The target is a BrnT family toxin from the Terrabacteria group.

Target sequence: MPFVSLQFNLEALRKLAERGLAQDDVVSLFRAERVVWTTNPNPRADNSRLVIGPTPAGRMITVVVDRDSDDHGRWHVMTAWDATPAQIKLFRKAG

Starting binder: MRITVRYGGFRRSVDVRGKVDPAARANAAARHIAEEYAGDNPVIIVDNVLDRGDDDDEVEITITPRRLPDGILIITAIVRRR

Here is the predicted structure of the unmutated complex.
Amino acid sequence: MPFVSLQFNLEALRKLAERGLAQDDVVSLFRAERVVWTTNPNPRADNSRLVIGPTPAGRMITVVVDRDSDDHGRWHVMTAWDATPAQIKLFRKAG
Amino acid sequence: MRITVRYGGFRRSVDVRGKVDPAARANAAARHIAEEYAGDNPVIIVDNVLDRGDDDDEVEITITPRRLPDGILIITAIVRRR
Repeated sequence: MPFVSLQFNLEALRKLAERGLAQDDVVSLFRAERVVWTTNPNPRADNSRLVIGPTPAGRMITVVVDRDSDDHGRWHVMTAWDATPAQIKLFRKAG
Repeated sequence: MRITVRYGGFRRSVDVRGKVDPAARANAAARHIAEEYAGDNPVIIVDNVLDRGDDDDEVEITITPRRLPDGILIITAIVRRR
């Protein structure tokens, strides 16, 4: 049974590359024992979420995912960036 | 649209009428593989949509399963227009 399904299009992959992030960095968050999910304060869509956690190299990142409207287990990866101090605080506080 | 799915040494092609989202088709194929191989282990499906398919082009879906040492199955599906 799938745990999660992630979709990347070419634009998302380009945004990751601009920030020195590999696809595997993002995928690793969904393998991790602990990440933080929160609402996106600046959503492009109602189904947008933030996922905050560390890459294997220890870099704290925030990933924007949009839930697929037809498949609840499927998420479209939109972009990612280095977690802000507030987002890092959220991660530590939840844990 | 002609859709070809490649998985290991396995290859199948079908002609599909109407509007078909190749990414959704790739995900369905990956889920079918997950049902056969995952057992109780978690599965992560990764769909890479690298082309925007237009009209009646040929679409190739390449599915690559990879089992990690901790038992997690990662299934990568790459969707390309040919």

Every structure and binding outcome here comes from computation, not from experiment.

## Step 1: N48I

Q: Binder Asn48, on strand 3, hydrogen-bonds to target Gln23. What does N48I do?

A: Predicted affinity is higher, and this design becomes the incumbent. Ile48 rests against Gln23, so nonpolar contact seems to serve better here than the hydrogen bond.

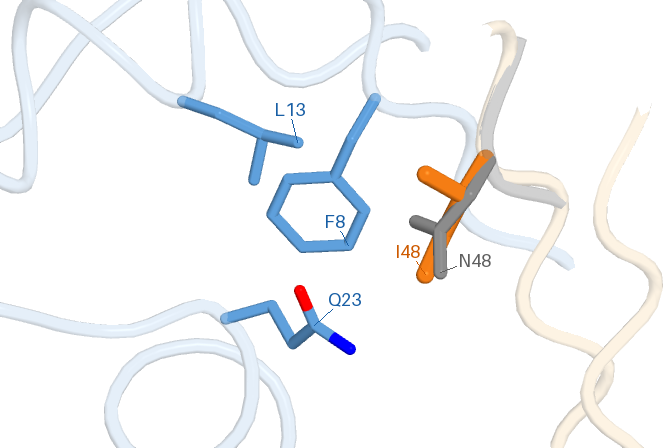
N48I with target Phe8, Leu13 and Gln23; close-ups show old side chains in gray, new ones in orange and target residues in blue. Only one of the repeated predictions is pictured each time, with dashes for its possible hydrogen bonds; the text goes by what most predictions agree on, which may be fewer bonds.

## Step 2: V43L

Q: The backbone of binder Val43, on strand 3, hydrogen-bonds to target Val4. How does V43L fare?

A: It brings a large predicted loss and is dropped. The model finds no reliable binding arrangement, so contacts cannot tell us why.

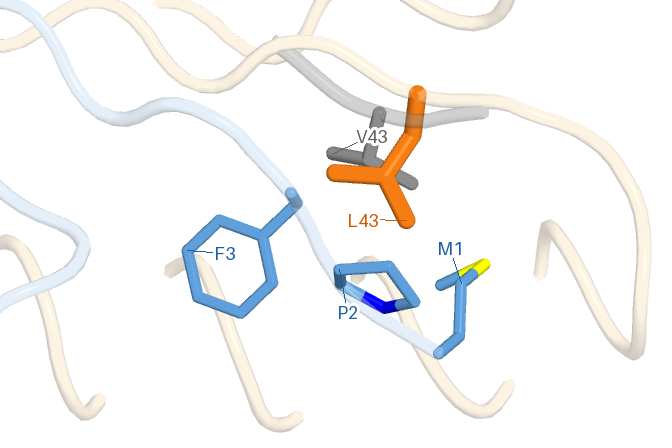
V43L with target Met1, Pro2 and Phe3.

## Step 3: N27R+I74K

Q: Binder Asn27, on helix 1, hydrogen-bonds to target Ser5, while Ile74 grazes target Val27 and Arg31. What follows from N27R+I74K?

A: The variant is far less likely to bind, by the model, and its placement is uncertain. Both new positive charges could be repelled by nearby target arginines, but neither is tested alone.

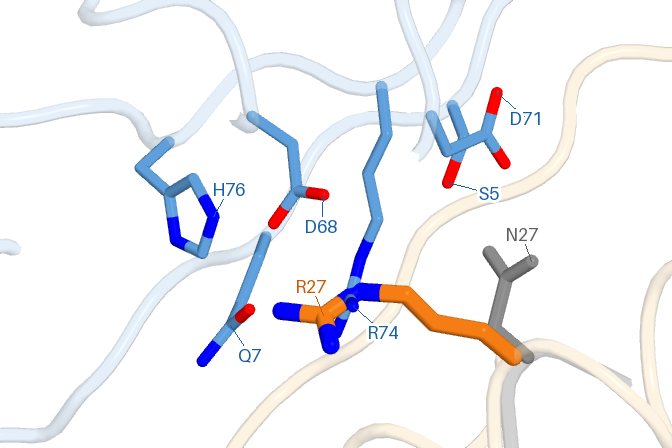
N27R laid onto the earlier pose, with target residues including Ser5, Asp71 and Arg74.

## Step 4: A38S+L50G

Q: Binder Ala38, on helix 1, has no consistent target contact, and loop residue Leu50 leans on target Leu10. What about A38S+L50G?

A: Predicted binding is much weaker, with no dependable pose. Glycine removes a hydrophobic contact and may loosen the loop, though serine could share the blame.

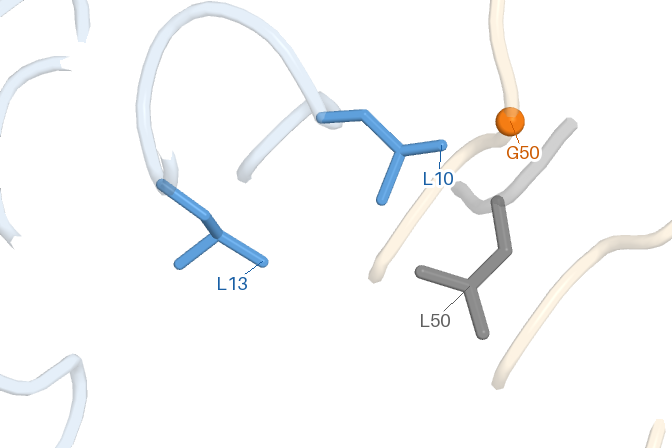
L50G with target Leu10 and Leu13.

## Step 5: D47Y+L50I

Q: Binder Asp47, on strand 3, makes backbone bonds to target Leu6 and Phe8, touches Gln7 and forms a salt bridge with Arg74. Binder Leu50 meets target Leu10. What does D47Y+L50I change?

A: Predicted affinity is lower, so the incumbent stays. Tyr47 keeps the backbone bonds and lies against target Ser5, Gln7 and Arg74, while Ile50 still meets Leu10. Binder Asn27 switches from target Ser5 to Asp71. The ring may be an awkward fit.

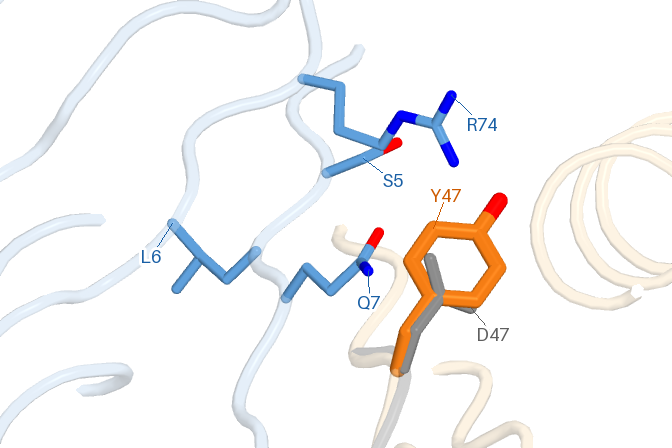
D47Y with target Ser5, Leu6, Gln7 and Arg74.

## Step 6: D47I+R66E

Q: Binder Asp47 forms a salt bridge with target Arg74, and binder Arg66, on strand 4, forms one with target Asp24. What happens with D47I+R66E?

A: The result is a large predicted gain and a new incumbent. Ile47 keeps the backbone bonds and the Gln7 contact, while Glu66 finds no regular partner. Binder Asp21 now pairs with target Arg74, and binder Asn27 bonds to target Asp71. Isoleucine's preference for strands may help, but the credit cannot be split.

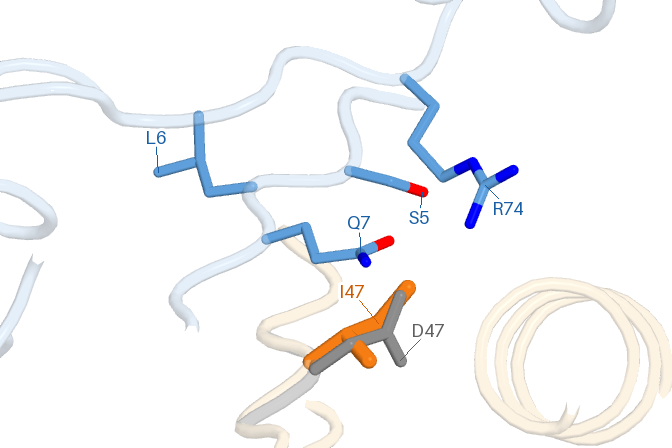
D47I with target Ser5, Leu6, Gln7 and Arg74.

## Step 7: V46K+I47L

Q: Binder Val46 nestles against target Phe8 and Val27, and Ile47 pairs with the target's strand. How does V46K+I47L do?

A: This is expected to be a weaker binder and is set aside. The pose shifts, putting Leu47 against target Ala32 and Glu33, and Lys46 near the like-charged target Arg34. The original hydrophobic patch probably cannot accommodate lysine's charge.

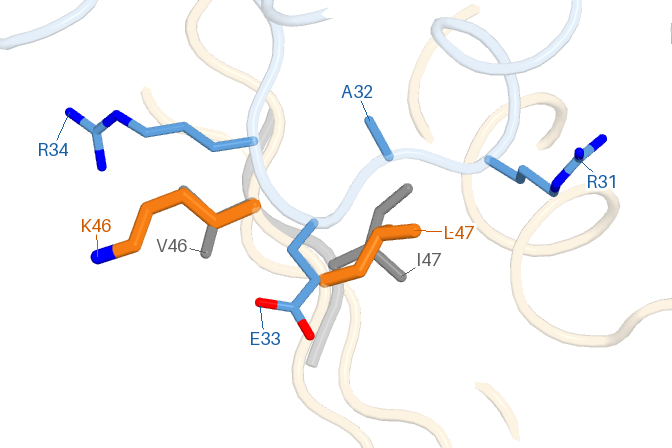
V46K+I47L with target Arg31, Ala32, Glu33 and Arg34, the old binder laid onto the new pose.

## Step 8: I45V

Q: Binder Ile45 touches target Ser5 and makes backbone bonds to Val4 and Leu6. Does I45V matter?

A: Predicted binding is about the same, and the incumbent stands. Val45 retains those contacts and also meets target Phe3. Both side chains are beta-branched and suit a strand, which may make them interchangeable.

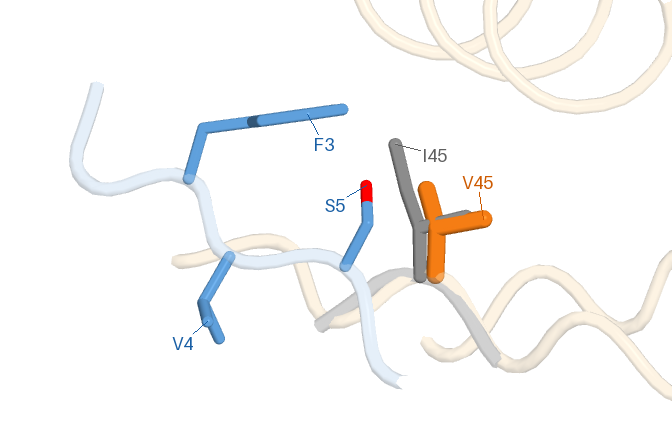
I45V with target Phe3, Val4 and Ser5.

## Step 9: V46F+L68E

Q: Binder Val46 contacts target Phe8 and Val27, and Leu68, on strand 4, lies along target Arg31. What comes of V46F+L68E?

A: Predicted affinity is far lower, despite a new salt bridge from Glu68 to that arginine. Phe46 touches target Leu6 and Val27 but not Phe8, and binder Ile44 loses contact with Val27. The ring may disrupt close packing, though the glutamate could also be costly.

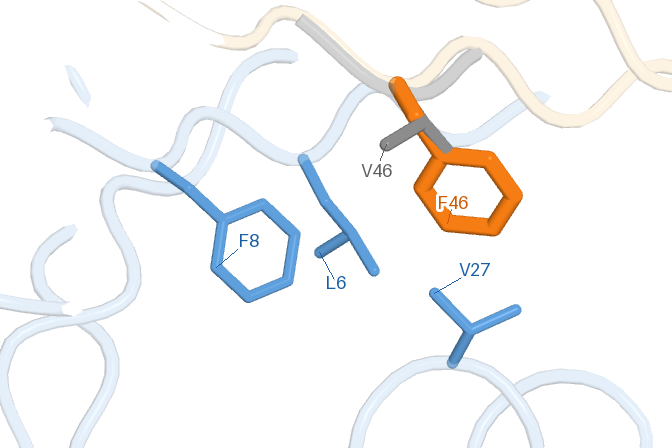
V46F with target Leu6, Phe8 and Val27.

## Step 10: A23Y+D51E

Q: Binder Ala23, on helix 1, brushes target Gln7 and Arg74, and loop residue Asp51 brushes target Leu10. What is the effect of A23Y+D51E?

A: The model rates it less likely to bind, so it goes no further. Both contacts remain marginal and leave the loss unexplained.

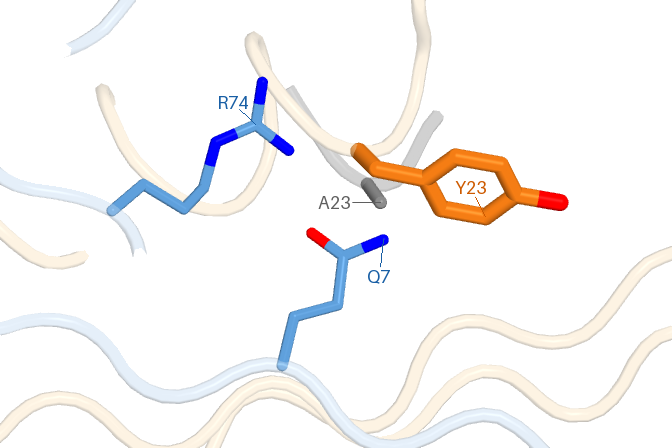
A23Y with target Gln7 and Arg74.

## Step 11: I45V+G53F

Q: Binder Ile45 pairs with the target's strand beside Ser5, while loop residue Gly53 has no lasting target contact. How does I45V+G53F compare?

A: Predicted binding is stronger, and both edits join the incumbent. Val45 again adds target Phe3, while binder Ile44 loses target Arg31. Since I45V alone is neutral, G53F appears to matter, alone or in combination. Phe53 makes no consistent target contact, so any effect is presumably indirect.

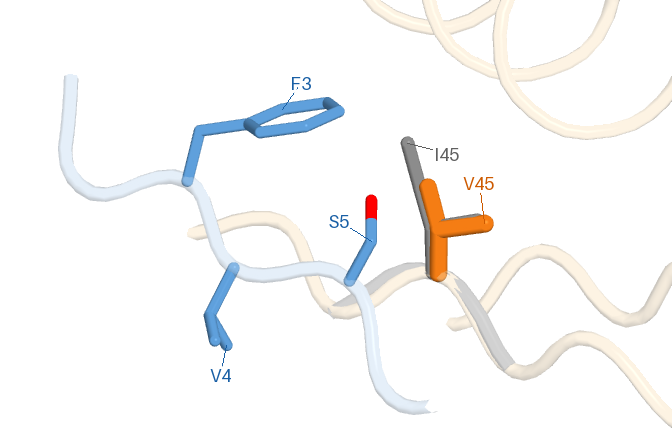
I45V with target Phe3, Val4 and Ser5.

## Step 12: A24I+R31K

Q: On helix 1, binder Ala24 skims target Arg74, and binder Arg31 touches target Phe3 and forms a salt bridge with Asp71. What does A24I+R31K do?

A: Predicted affinity hardly moves, and neither edit is kept. Lys31 preserves both interactions, suggesting that either positive residue serves. Ile24 stays peripheral, and binder Asp21 loses its bridge to Arg74.

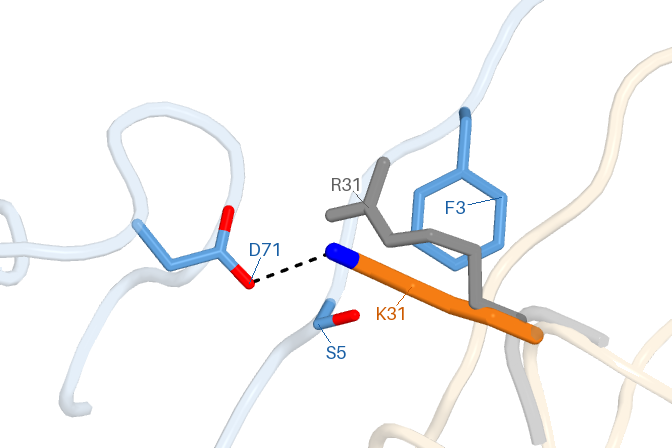
R31K with target Phe3, Ser5 and Asp71.

## Step 13: A24D+L73I

Q: Binder Ala24 just reaches target Arg74, and Leu73, on strand 5, has no regular target contact. What about A24D+L73I?

A: There is no clear predicted change, so the incumbent remains. Asp24 takes over the Arg74 salt bridge from binder Asp21, probably an even trade. Ile73 stays out of the interface.

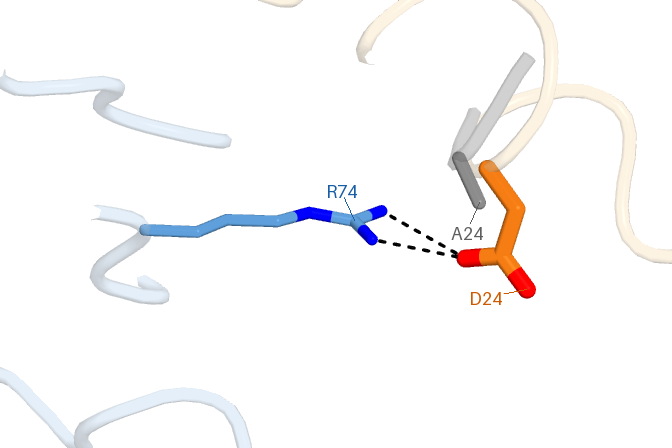
A24D with target Arg74.

## Step 14: D21Q+V43F

Q: Binder loop residue Asp21 pairs with target Arg74. Binder Val43 touches target Phe3 and makes backbone bonds to Pro2 and Val4. How does D21Q+V43F fare?

A: The variant is about as likely to bind, by the model, and is not adopted. Phe43 keeps Phe3 but loses the backbone bonds, and the salt bridges to target Arg74 and Asp71 disappear. These interactions may be individually modest. Bulk alone evidently does not explain the V43L result.

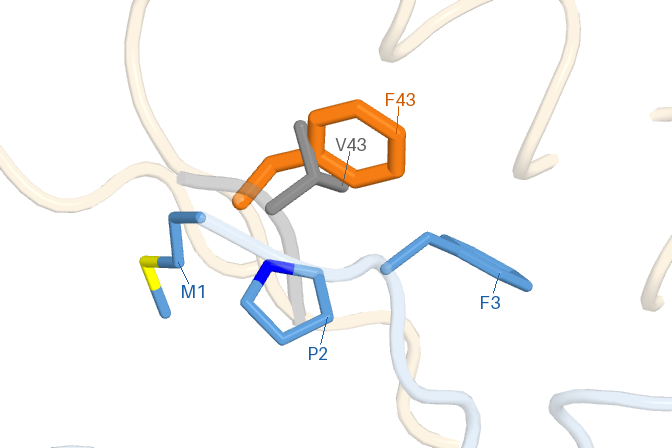
V43F with target Met1, Pro2 and Phe3.

## Step 15: L50V

Q: Binder Leu50 now only grazes target Leu10 and Leu13. What does L50V change?

A: Predicted binding holds level, and leucine stays. Val50 still brushes Leu10, so a smaller hydrophobic residue seems sufficient.

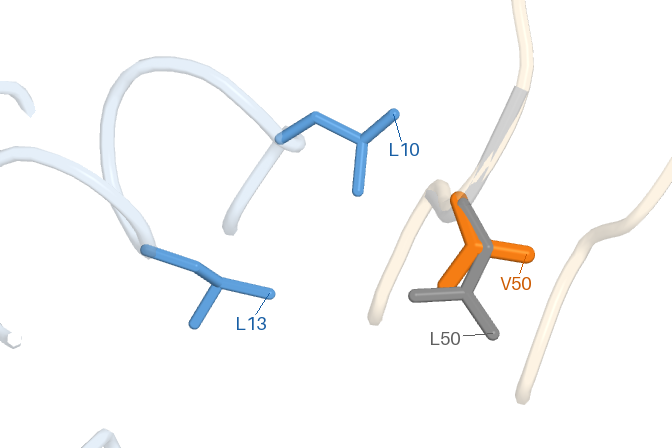
L50V with target Leu10 and Leu13.

## Step 16: I47F

Q: Binder Ile47 touches target Gln7 and makes backbone bonds to Leu6 and Phe8. What follows from I47F?

A: It is expected to be a much weaker binder and is discarded. Phe47 keeps those contacts and adds target Arg74. The ring may crowd this polar spot, or support the strand less well than isoleucine.

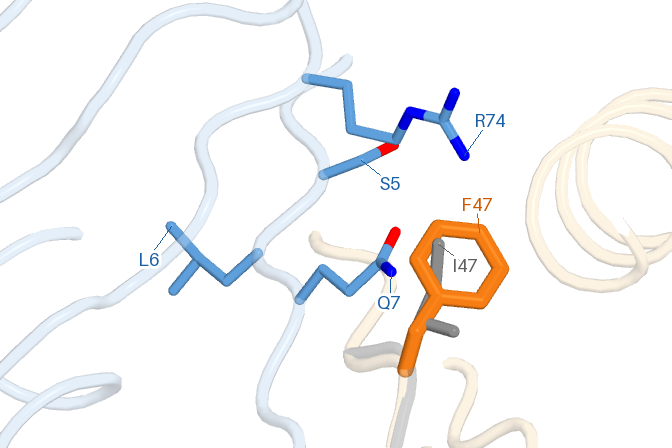
I47F with target Ser5, Leu6, Gln7 and Arg74.

## Step 17: P42A

Q: Binder Pro42, just before strand 3, lightly touches target Met1 and Pro2. Does P42A make a difference?

A: Predicted affinity is essentially unchanged, and the incumbent holds. Ala42 settles against target Pro2, and binder Ile44 regains target Arg31. Proline's rigidity seems dispensable here.

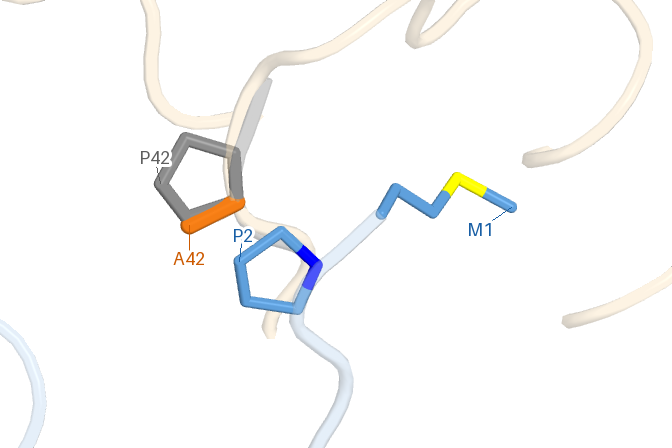
P42A with target Met1 and Pro2.

## Step 18: G39I+I47Y

Q: Binder loop residue Gly39 skims target Met1, and Ile47 sits against target Gln7. What happens with G39I+I47Y?

A: A large predicted loss rules it out. Ile39 remains marginal, while Tyr47 keeps its backbone bonds and reaches target Arg74, which also bonds to the backbone of binder Ala23. The resemblance to I47F points to the ring, though replacing glycine may contribute.

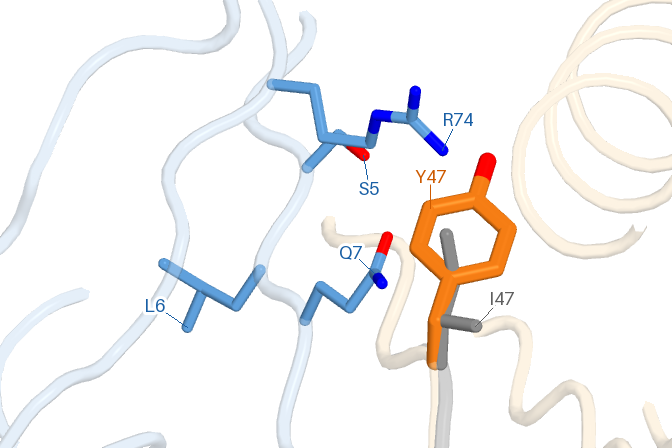
I47Y with target Ser5, Leu6, Gln7 and Arg74.

## What this target wants

The best design comes from step 11 and carries I45V+D47I+N48I+G53F+R66E. Its predicted binding is far stronger than the starting binder's, and the modelled interface is confident.

Final binder: MRITVRYGGFRRSVDVRGKVDPAARANAAARHIAEEYAGDNPVIVVIIVLDRFDDDDEVEITITPERLPDGILIITAIVRRR

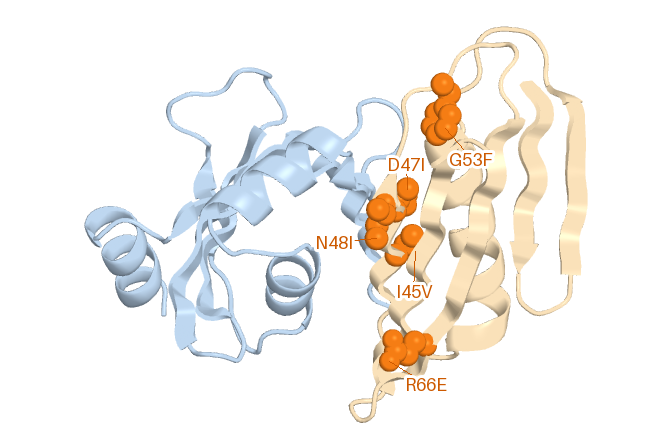
The final complex, with the target in pale blue, the binder in pale orange and side chains that differ from the start as orange spheres.

The predictions favor a binder strand, residues 43 to 49, that pairs through its backbone with the target from Pro2 to Leu10 and carries valines and isoleucines. Binder Ile44 and Val46 cover the hydrophobic patch of target Val4, Phe8, Val27 and Phe30. Isoleucine suits position 47, beside target Gln7, and position 48, beside Gln23. Position 45 accepts valine or isoleucine.

Around that strand, the favored design has binder Asn27 bonding to target Ser5 and Asp71, a positive residue at 31 facing Asp71, and an optional acid at 21 or 24 facing Arg74. Binder Leu68, Asp70 and Ile72 surround target Arg31. Away from steady contact, it carries Phe53 and Glu66.

The predictions argue against aromatic rings at binder position 47 and leucine at 43. On the weaker evidence of paired edits, they also disfavor lysine or phenylalanine at 46, glycine at 50, and added positive charge at 27 and 74. An extra salt bridge is no guarantee of a predicted gain.